The target is a bacterial protein containing a plasmid pRiA4b Orf3-like domain. Its binding site is made mostly of loops and short helices, and the binder is an 84-residue helical miniprotein.

Target sequence: MCEWQIVWKEFQVTTVFRLRVSLVGSSGLYRILDVASDATFQDLHDAIFYAFDRYDPHLYSFYMTGTDTKDKRRIRRAPEISAPEAGPGGGVLGFTNPGRSAKKVRIGDVELEEGDVFHYLFDYGDEWWHRVLVEAVMETDAAKKSVVIVKSVGASPAQYPDFD

Starting binder: MSLLEEAKELLRALIELAKADMEYQWEEYGVLYRKSVSDWMKIFYDVLIAIYRATGDEEMYDELTDLIEEYREFLRELVRENGR

Co-folded model of the target and the binder:
Amino acid sequence: MCEWQIVWKEFQVTTVFRLRVSLVGSSGLYRILDVASDATFQDLHDAIFYAFDRYDPHLYSFYMTGTDTKDKRRIRRAPEISAPEAGPGGGVLGFTNPGRSAKKVRIGDVELEEGDVFHYLFDYGDEWWHRVLVEAVMETDAAKKSVVIVKSVGASPAQYPDFD
Amino acid sequence: MSLLEEAKELLRALIELAKADMEYQWEEYGVLYRKSVSDWMKIFYDVLIAIYRATGDEEMYDELTDLIEEYREFLRELVRENGR
Repeated sequence: MCEWQIVWKEFQVTTVFRLRVSLVGSSGLYRILDVASDATFQDLHDAIFYAFDRYDPHLYSFYMTGTDTKDKRRIRRAPEISAPEAGPGGGVLGFTNPGRSAKKVRIGDVELEEGDVFHYLFDYGDEWWHRVLVEAVMETDAAKKSVVIVKSVGASPAQYPDFD
Repeated sequence: MSLLEEAKELLRALIELAKADMEYQWEEYGVLYRKSVSDWMKIFYDVLIAIYRATGDEEMYDELTDLIEEYREFLRELVRENGR
């Protein structure tokens, strides 16, 4: 018995999150990113990394704070989505502690709504803190890229001021 | 020994290893390697969060965080010495 199958191309409607990423402590310094719901948090990290002109990789974490707070102790207790571990054994002590892997969690998985705030830490030593505001939730059939940098306001500080 | 005391002793032991590592780098190379600094900080906060999730103890969380912040002050003092 032969079955023939028709493969229908459905119109793809993608949810896109417009994120305002601000560098904490630098008034008026921000980037606007449009992030598809199927993008991973690793994709988001990669986009922020390049949007702020960073060149030297470090570990990072997203803290799903849900509130607009500057209290780092409160931020660090929020649910964490962290950089994927490299190499055998995972983290330095060989235990996987805090959160889900950024390479496995998609933006659409965390139920973001307009007005939500979460936080992003780049580099546990130098502690580059960012505030991420969900400015809009949109639907589009045009988004092909996981993350698009829509706007850049303010000059990026040097990643290492003494060497750059 | 109380659970708080045991948690402090664990974190202090890790901090003492990091201090030895940082002192060695400073003495031998005149710099602290940035990836080493960030790796130790990640270790401390991972341990802190693991303890907090196991206990739910807000006071312990704050006291252990104080130890991590004291370590960061140690790093500043180490570099501030005339070792350039």

Every structure and binding outcome here is computed, with nothing measured. Substitutions are always in the binder, and the partners they touch are in the target. The parent sequence is the best design so far.

## Mutant 1

What do D21E, K35Y and V47I do? Asp21 and the loop residue Lys35 have no steady partners, while Val47 grazes Leu93 and Phe95.

Prediction: The mutant ranks about level with the parent sequence, which stays. Tyr35 hydrogen-bonds to Asp56 and the Pro57 backbone and rests against His58, but the binder's Lys42 loses Leu59. Gains and losses may cancel.

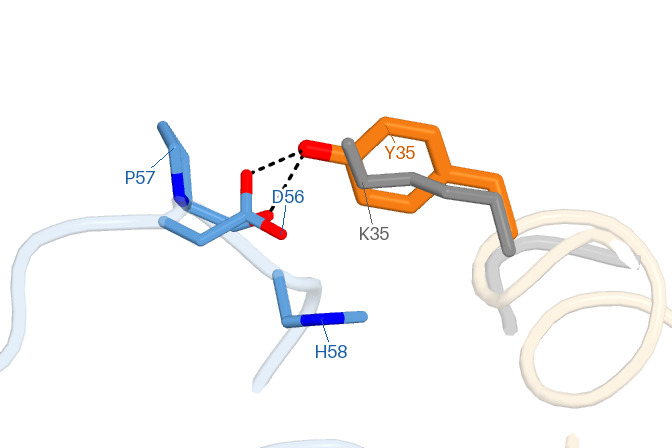
K35Y beside target Asp56, Pro57 and His58, with the old side chain gray, the new one orange and target residues blue. These views use one predicted model apiece and draw its polar contacts as dashes; the discussion ignores those that don't recur across predictions.

## Mutant 2

How do Y45F, R53S and E69A fare? In helix 2, Tyr45 lies against Arg76 and Arg53 hydrogen-bonds to the Pro98 backbone. In helix 3, Glu69 forms a salt bridge with Arg73.

Prediction: This is a far poorer predicted binder, with no reliable placement on the target. Each substitution removes or shortens a polar side-chain feature, so any could contribute.

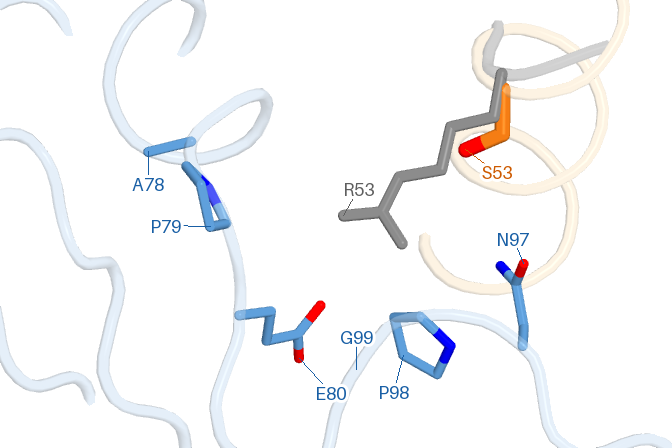
R53S laid onto the parent's pose, near target Asn97 and Pro98.

## Mutant 3

What follows from S38L, Y45Q and R53I? Along helix 2, the original residues touch Tyr124, Arg76 and Pro98, respectively.

Prediction: The mutant ranks far lower, and the model cannot dock it convincingly. Isoleucine lacks arginine's hydrogen-bonding side chain, and leucine may crowd a polar spot.

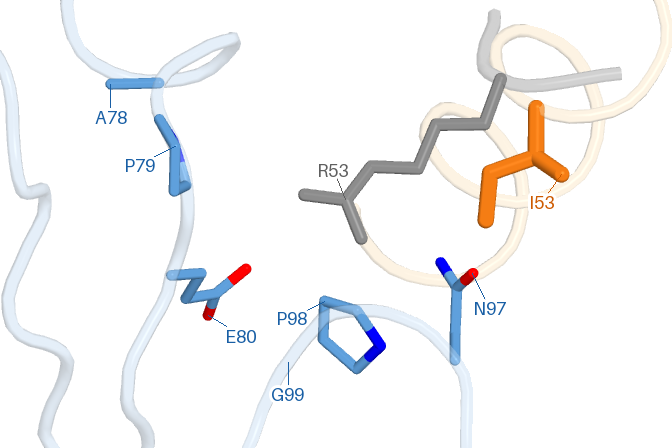
R53I overlaid on the parent's pose, near target Asn97 and Pro98.

## Mutant 4

What about L14A, Y45W and R72N? Leu14 brushes Leu93 and Tyr45 meets Arg76. Arg72, in helix 3, pairs with Glu127 and hydrogen-bonds to the backbone of Tyr124 and Gly125.

Prediction: The set is predicted to diminish binding sharply, leaving the pose uncertain. Asparagine lacks arginine's reach and charge, though the bulky tryptophan or smaller alanine may also matter.

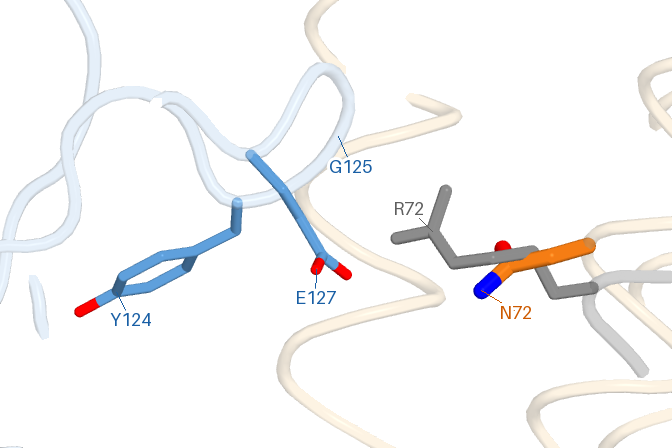
R72N with target Tyr124, Gly125 and Glu127.

## Mutant 5

How do L32D, K35G and Y45R compare? The loop residues Leu32 and Lys35 have no lasting contacts, and Tyr45 leans on Arg76.

Prediction: The mutant is inferior by the score. Arg45 forms a salt bridge with Glu127 but sits against the like-charged Arg76. The binder shifts, and its Glu69 leaves Arg73 for an unfavorable spot near Glu127. That exchange, or a loop loosened by glycine, could be the cost.

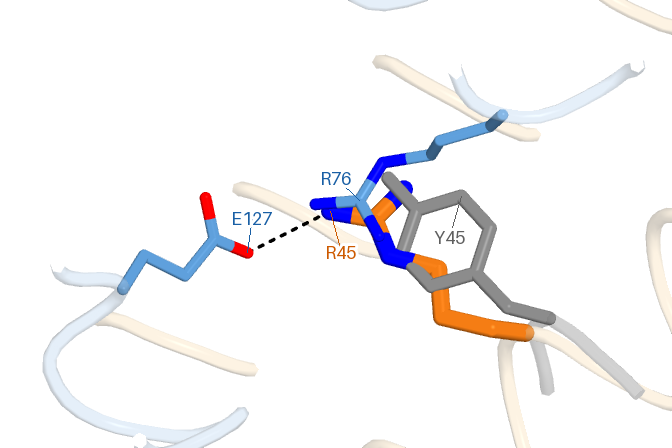
Y45R with target Arg76 and Glu127.

## Mutant 6

What comes of S38A, R53D and E58K? Ser38 touches Tyr124, Arg53 holds the Pro98 backbone, and Glu58 in helix 3 pairs with Arg77.

Prediction: It is much less likely to bind, by the model, and no dependable pose emerges. Lys58 would face a positive arginine, and Asp53 cannot donate the old hydrogen bond, so the charge reversals are plausible causes.

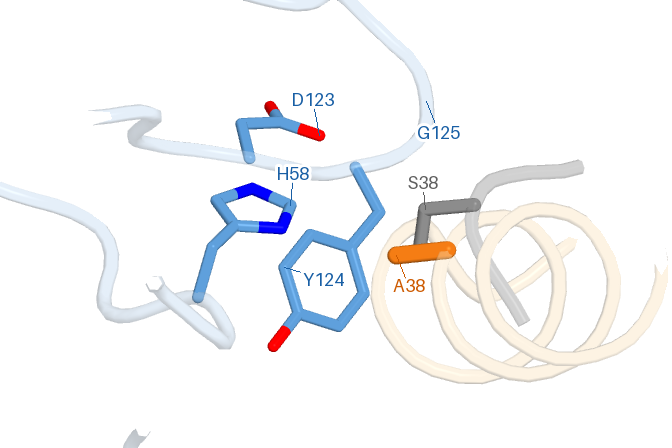
S38A with target His58, Asp123 and Tyr124.

## Mutant 7

Where do R34K, D46F and Y52L lead? The loop residue Arg34 pairs with Asp126 and lies against Tyr160 and Phe163. In helix 2, Asp46 touches Asn97 and Tyr52 touches Arg77.

Prediction: The mutant ranks far lower, without a trustworthy complex. Leucine gives up a ring suited to packing against arginine, and phenylalanine brings bulk to a polar neighbor, but neither effect is isolated.

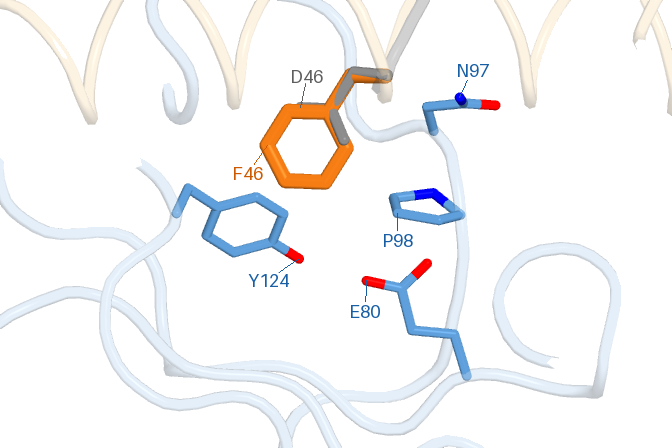
D46F laid onto the parent's pose, near target Glu80, Asn97 and Pro98.

## Mutant 8

What happens with K35Y, S38D and I49E? Lys35 is unengaged, Ser38 rests on Tyr124, and Ile49 in helix 2 skims Arg76, Arg77 and Pro98.

Prediction: This is a poorer predicted binder. Asp38 hydrogen-bonds to His58 and the backbone of Leu59 and Tyr124, though near the negative Asp123. Tyr35 lies against His58 and Leu59, and Glu49 pairs with Arg77. However, the pose moves and contacts with Tyr160 and Pro98 are lost, perhaps outweighing the gains.

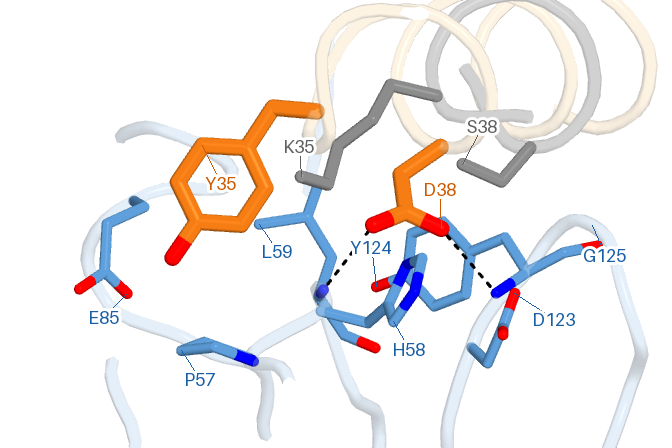
S38D and K35Y with target His58, Leu59, Asp123 and Tyr124.

## Mutant 9

What is the effect of R34H, K42H and R72E? Arg34 pairs with Asp126, Lys42 in helix 2 lies against Leu59 and Tyr124, and Arg72 pairs with Glu127.

Prediction: The mutant is far inferior by the score. His34 hydrogen-bonds to His58 and Asp123, and His42 touches Ala86 and Tyr124. Both salt bridges are gone and Glu72 faces Glu127, suggesting that this acidic loop prefers positive partners.

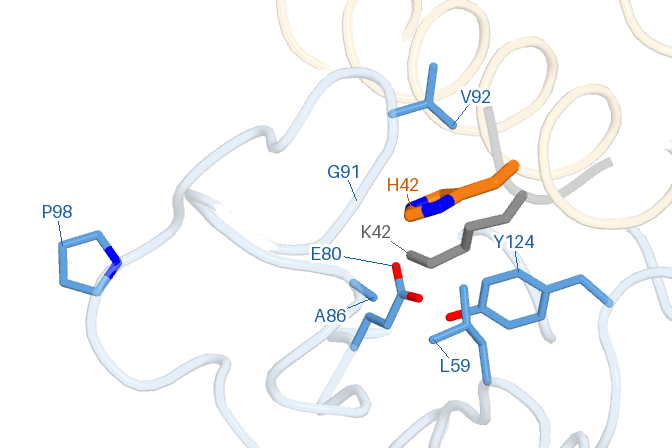
K42H with target Leu59, Ala86 and Tyr124.

## Mutant 10

How do R34E, A50Y and R72P turn out? The arginines pair with Asp126 and Glu127, while Ala50 in helix 2 has no steady partner.

Prediction: They are predicted to diminish binding. Glu34 sits near the like-charged Asp123 and Asp126, Tyr50 only grazes Thr96, and Pro72 loses hold of the target. Lost charge pairing again seems likely, and proline may also disturb helix 3.

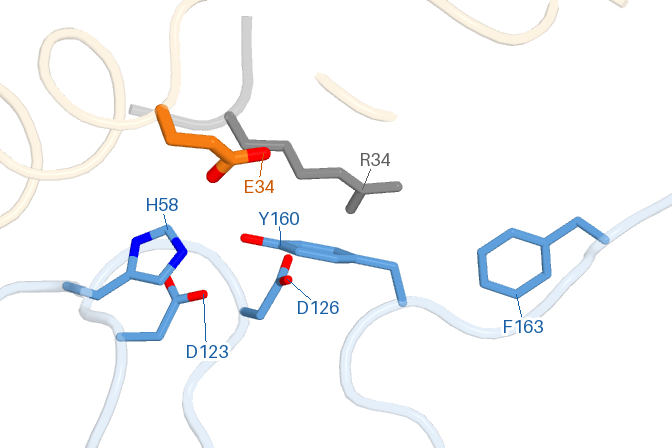
R34E with target His58, Asp123 and Asp126.

## Mutant 11

What do E23D, T65S and D66E bring? Glu23 in helix 1 has no regular partner. In helix 3, Thr65 touches Arg73 and Asp66 forms a salt bridge with it.

Prediction: The mutant is much less likely to bind, by the model, which finds no convincing pose. The fit around Arg73 may depend on side-chain size, but the contacts do not explain so large a drop.

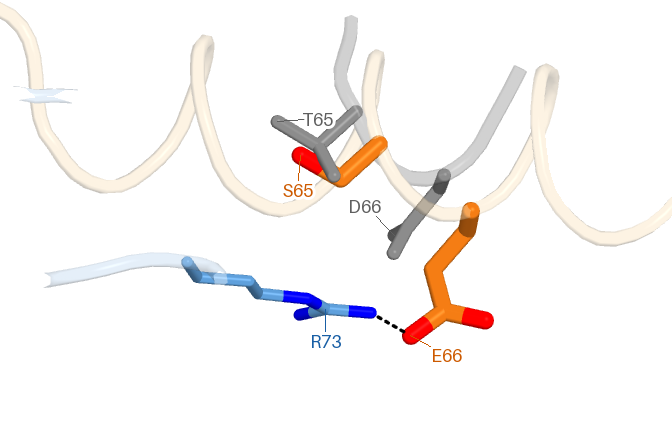
D66E and T65S with target Arg73.

## Mutant 12

How do E23I, K35Y and S38E perform? Glu23 and Lys35 make no steady contact, and Ser38 touches Tyr124.

Prediction: This is a better predicted binder, and it becomes the parent sequence with all three substitutions. Tyr35 hydrogen-bonds to Asp56 and the Pro57 backbone. Glu38 hydrogen-bonds to His58 and the backbone of Leu59 and Tyr124, despite nearby Asp123. The binder's Lys42 adds Ala86, while Ile23 stays unengaged.

Since K35Y brings no net gain in mutant 1, Glu38 may be important, tying two target loops together. Aspartate finds the same partners in mutant 8, so its shorter reach or the accompanying I49E could explain that result.

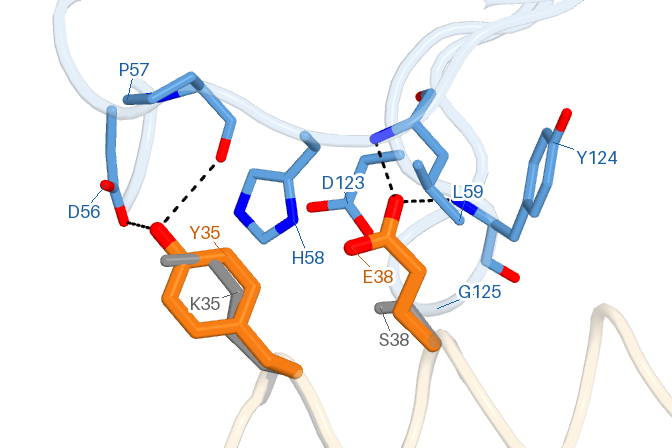
S38E and K35Y with target Asp56, Pro57, His58, Leu59 and Tyr124.

## Mutant 13

What results from Y45E, Y52Q and D62Q? The tyrosines rest against Arg76 and Arg77, and Asp62 in helix 3 has a salt bridge and a backbone hydrogen bond with Arg73.

Prediction: The mutant ranks far lower and cannot be placed reliably. Losing both rings and an acid probably weakens the hold on the target's arginine-rich helix.

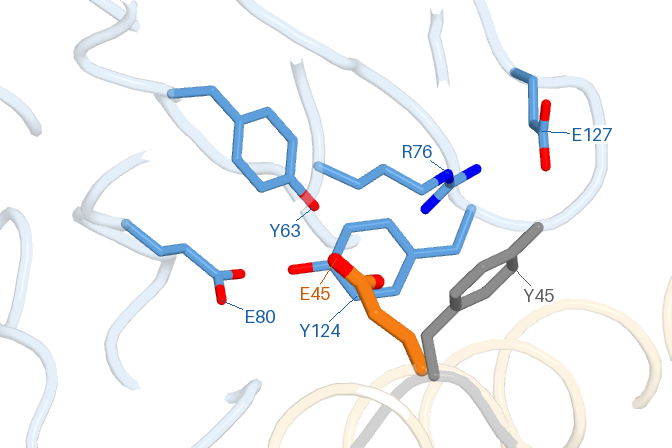
Y45E overlaid on the parent's pose, near target Tyr63, Arg76 and Glu127.

## Mutant 14

What about E38S, V47L and D66E? Glu38 links His58, Leu59 and Tyr124, Val47 touches Phe95, and Asp66 pairs with Arg73.

Prediction: The mutant is inferior by the score. Ser38 keeps only its packing with Tyr124, Leu47 still meets Phe95, and Glu66 scarcely reaches Arg73. This fits a role for Glu38, although the lost salt bridge at 66 may share responsibility.

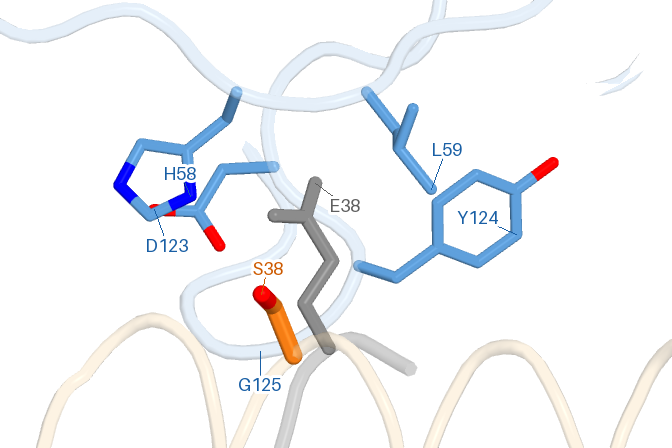
E38S with target His58, Leu59 and Tyr124.

## Mutant 15

How do E38L, I49Q and Y61W fare? Glu38 bonds to His58 and nearby backbone, and Ile49 brushes Arg76 and Arg77. Tyr61, in helix 3, touches Arg73 and Arg77 and hydrogen-bonds to the Arg73 backbone.

Prediction: This is a far poorer predicted binder, with an unresolved pose. Leucine cannot make glutamate's hydrogen bonds, and tryptophan may fit badly between the arginines.

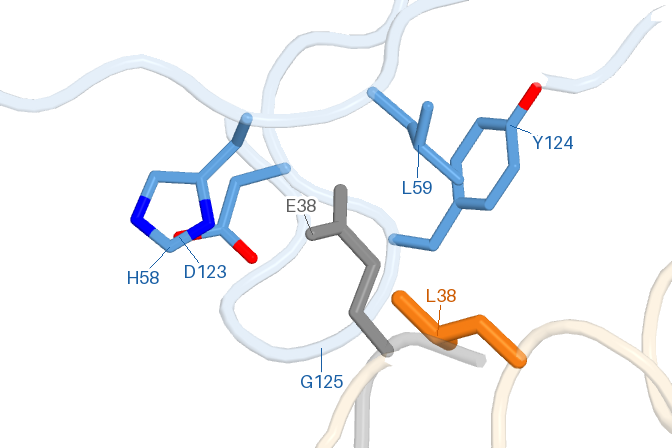
E38L with target His58, Leu59 and Tyr124.

## Mutant 16

What follows from S36V, Y45R and F74E? Ser36 in helix 2 and Phe74 in helix 3 have no steady partners, while Tyr45 lies against Arg76.

Prediction: The set is predicted to boost binding, and all three substitutions enter the parent sequence. Val36 and Glu74 remain unengaged, and Arg45 packs against Arg76 despite their like charges. The binder shifts: its Arg34 pairs with Asp56 and Val37 meets Gly125, while Tyr52 leaves Arg77. Because Y45R also appears in the lower-ranked mutant 5, the gain may reflect the overall repositioning.

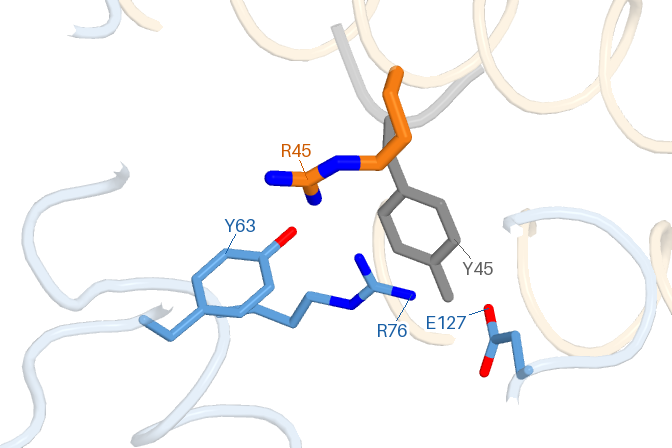
Y45R with target Tyr63, Arg76 and Glu127.

## Mutant 17

What do K42I, E69R and R72K do? Lys42 touches Leu59, Ala86 and Tyr124. Glu69 sits near the like-charged Glu127, and Arg72 pairs with Glu127 and bonds to the Gly125 backbone.

Prediction: The mutant ranks far lower. Ile42 and Lys72 keep the old partners, but Arg69 approaches the positive Arg76. The pose shifts, breaking the binder's Arg34 salt bridge to Asp56 and its Tyr35 bond to Pro57. Repulsion and this loosened loop may explain the fall.

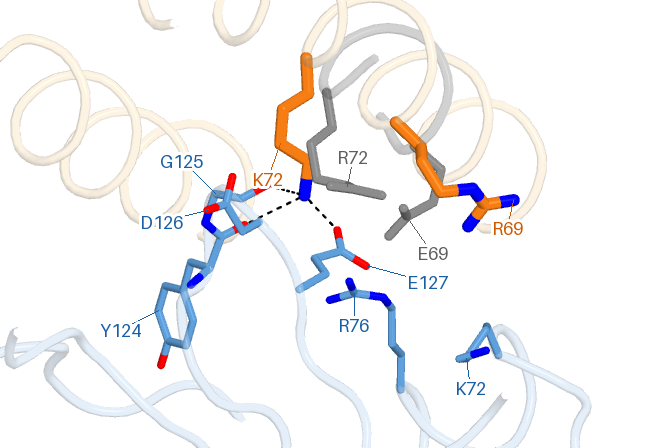
R72K and E69R with target Arg76, Gly125 and Glu127.

## What the target wants

The best design is mutant 16, which carries E23I, K35Y, S36V, S38E, Y45R and F74E. It ranks far higher than the start and has a confidently predicted interface.

Final binder: MSLLEEAKELLRALIELAKADMIYQWEEYGVLYRYVVEDWMKIFRDVLIAIYRATGDEEMYDELTDLIEEYREELRELVRENGR

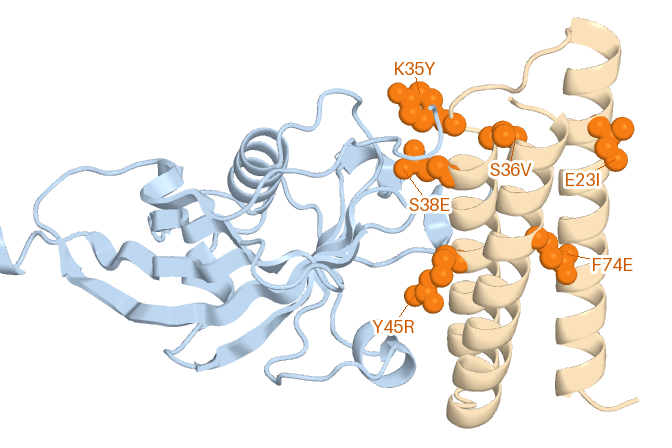
The final complex, with the target pale blue, the binder pale orange and side chains that differ from the start as orange spheres.

Substitutions come in groups, so lessons about single positions are inferences. The predictions favor tyrosine at binder position 35 with glutamate at 38, hydrogen-bonding to the target's Asp56–Leu59 loop and Tyr124. The long side chains of binder Met41 and Lys42 also pack around Tyr124, and binder Arg53 donates a hydrogen bond to the Thr96 backbone.

They also favor matched charges. Binder arginines at 34, 72 and 76 meet target Asp56, Glu127 and Asp126, respectively. Binder Glu58, Asp62 and Asp66 meet target Arg73 and Arg77, with binder Tyr61 and Thr65 packing against target Arg76. Arginine at binder position 45 is accepted only in some combinations.

The predictions argue against acids at binder positions 34 and 72, positive residues at 58 and 69, leucine at 38, and replacing Arg53. Even mild changes around the target's Arg73, such as lengthening binder Asp66, appear only in lower-ranked designs.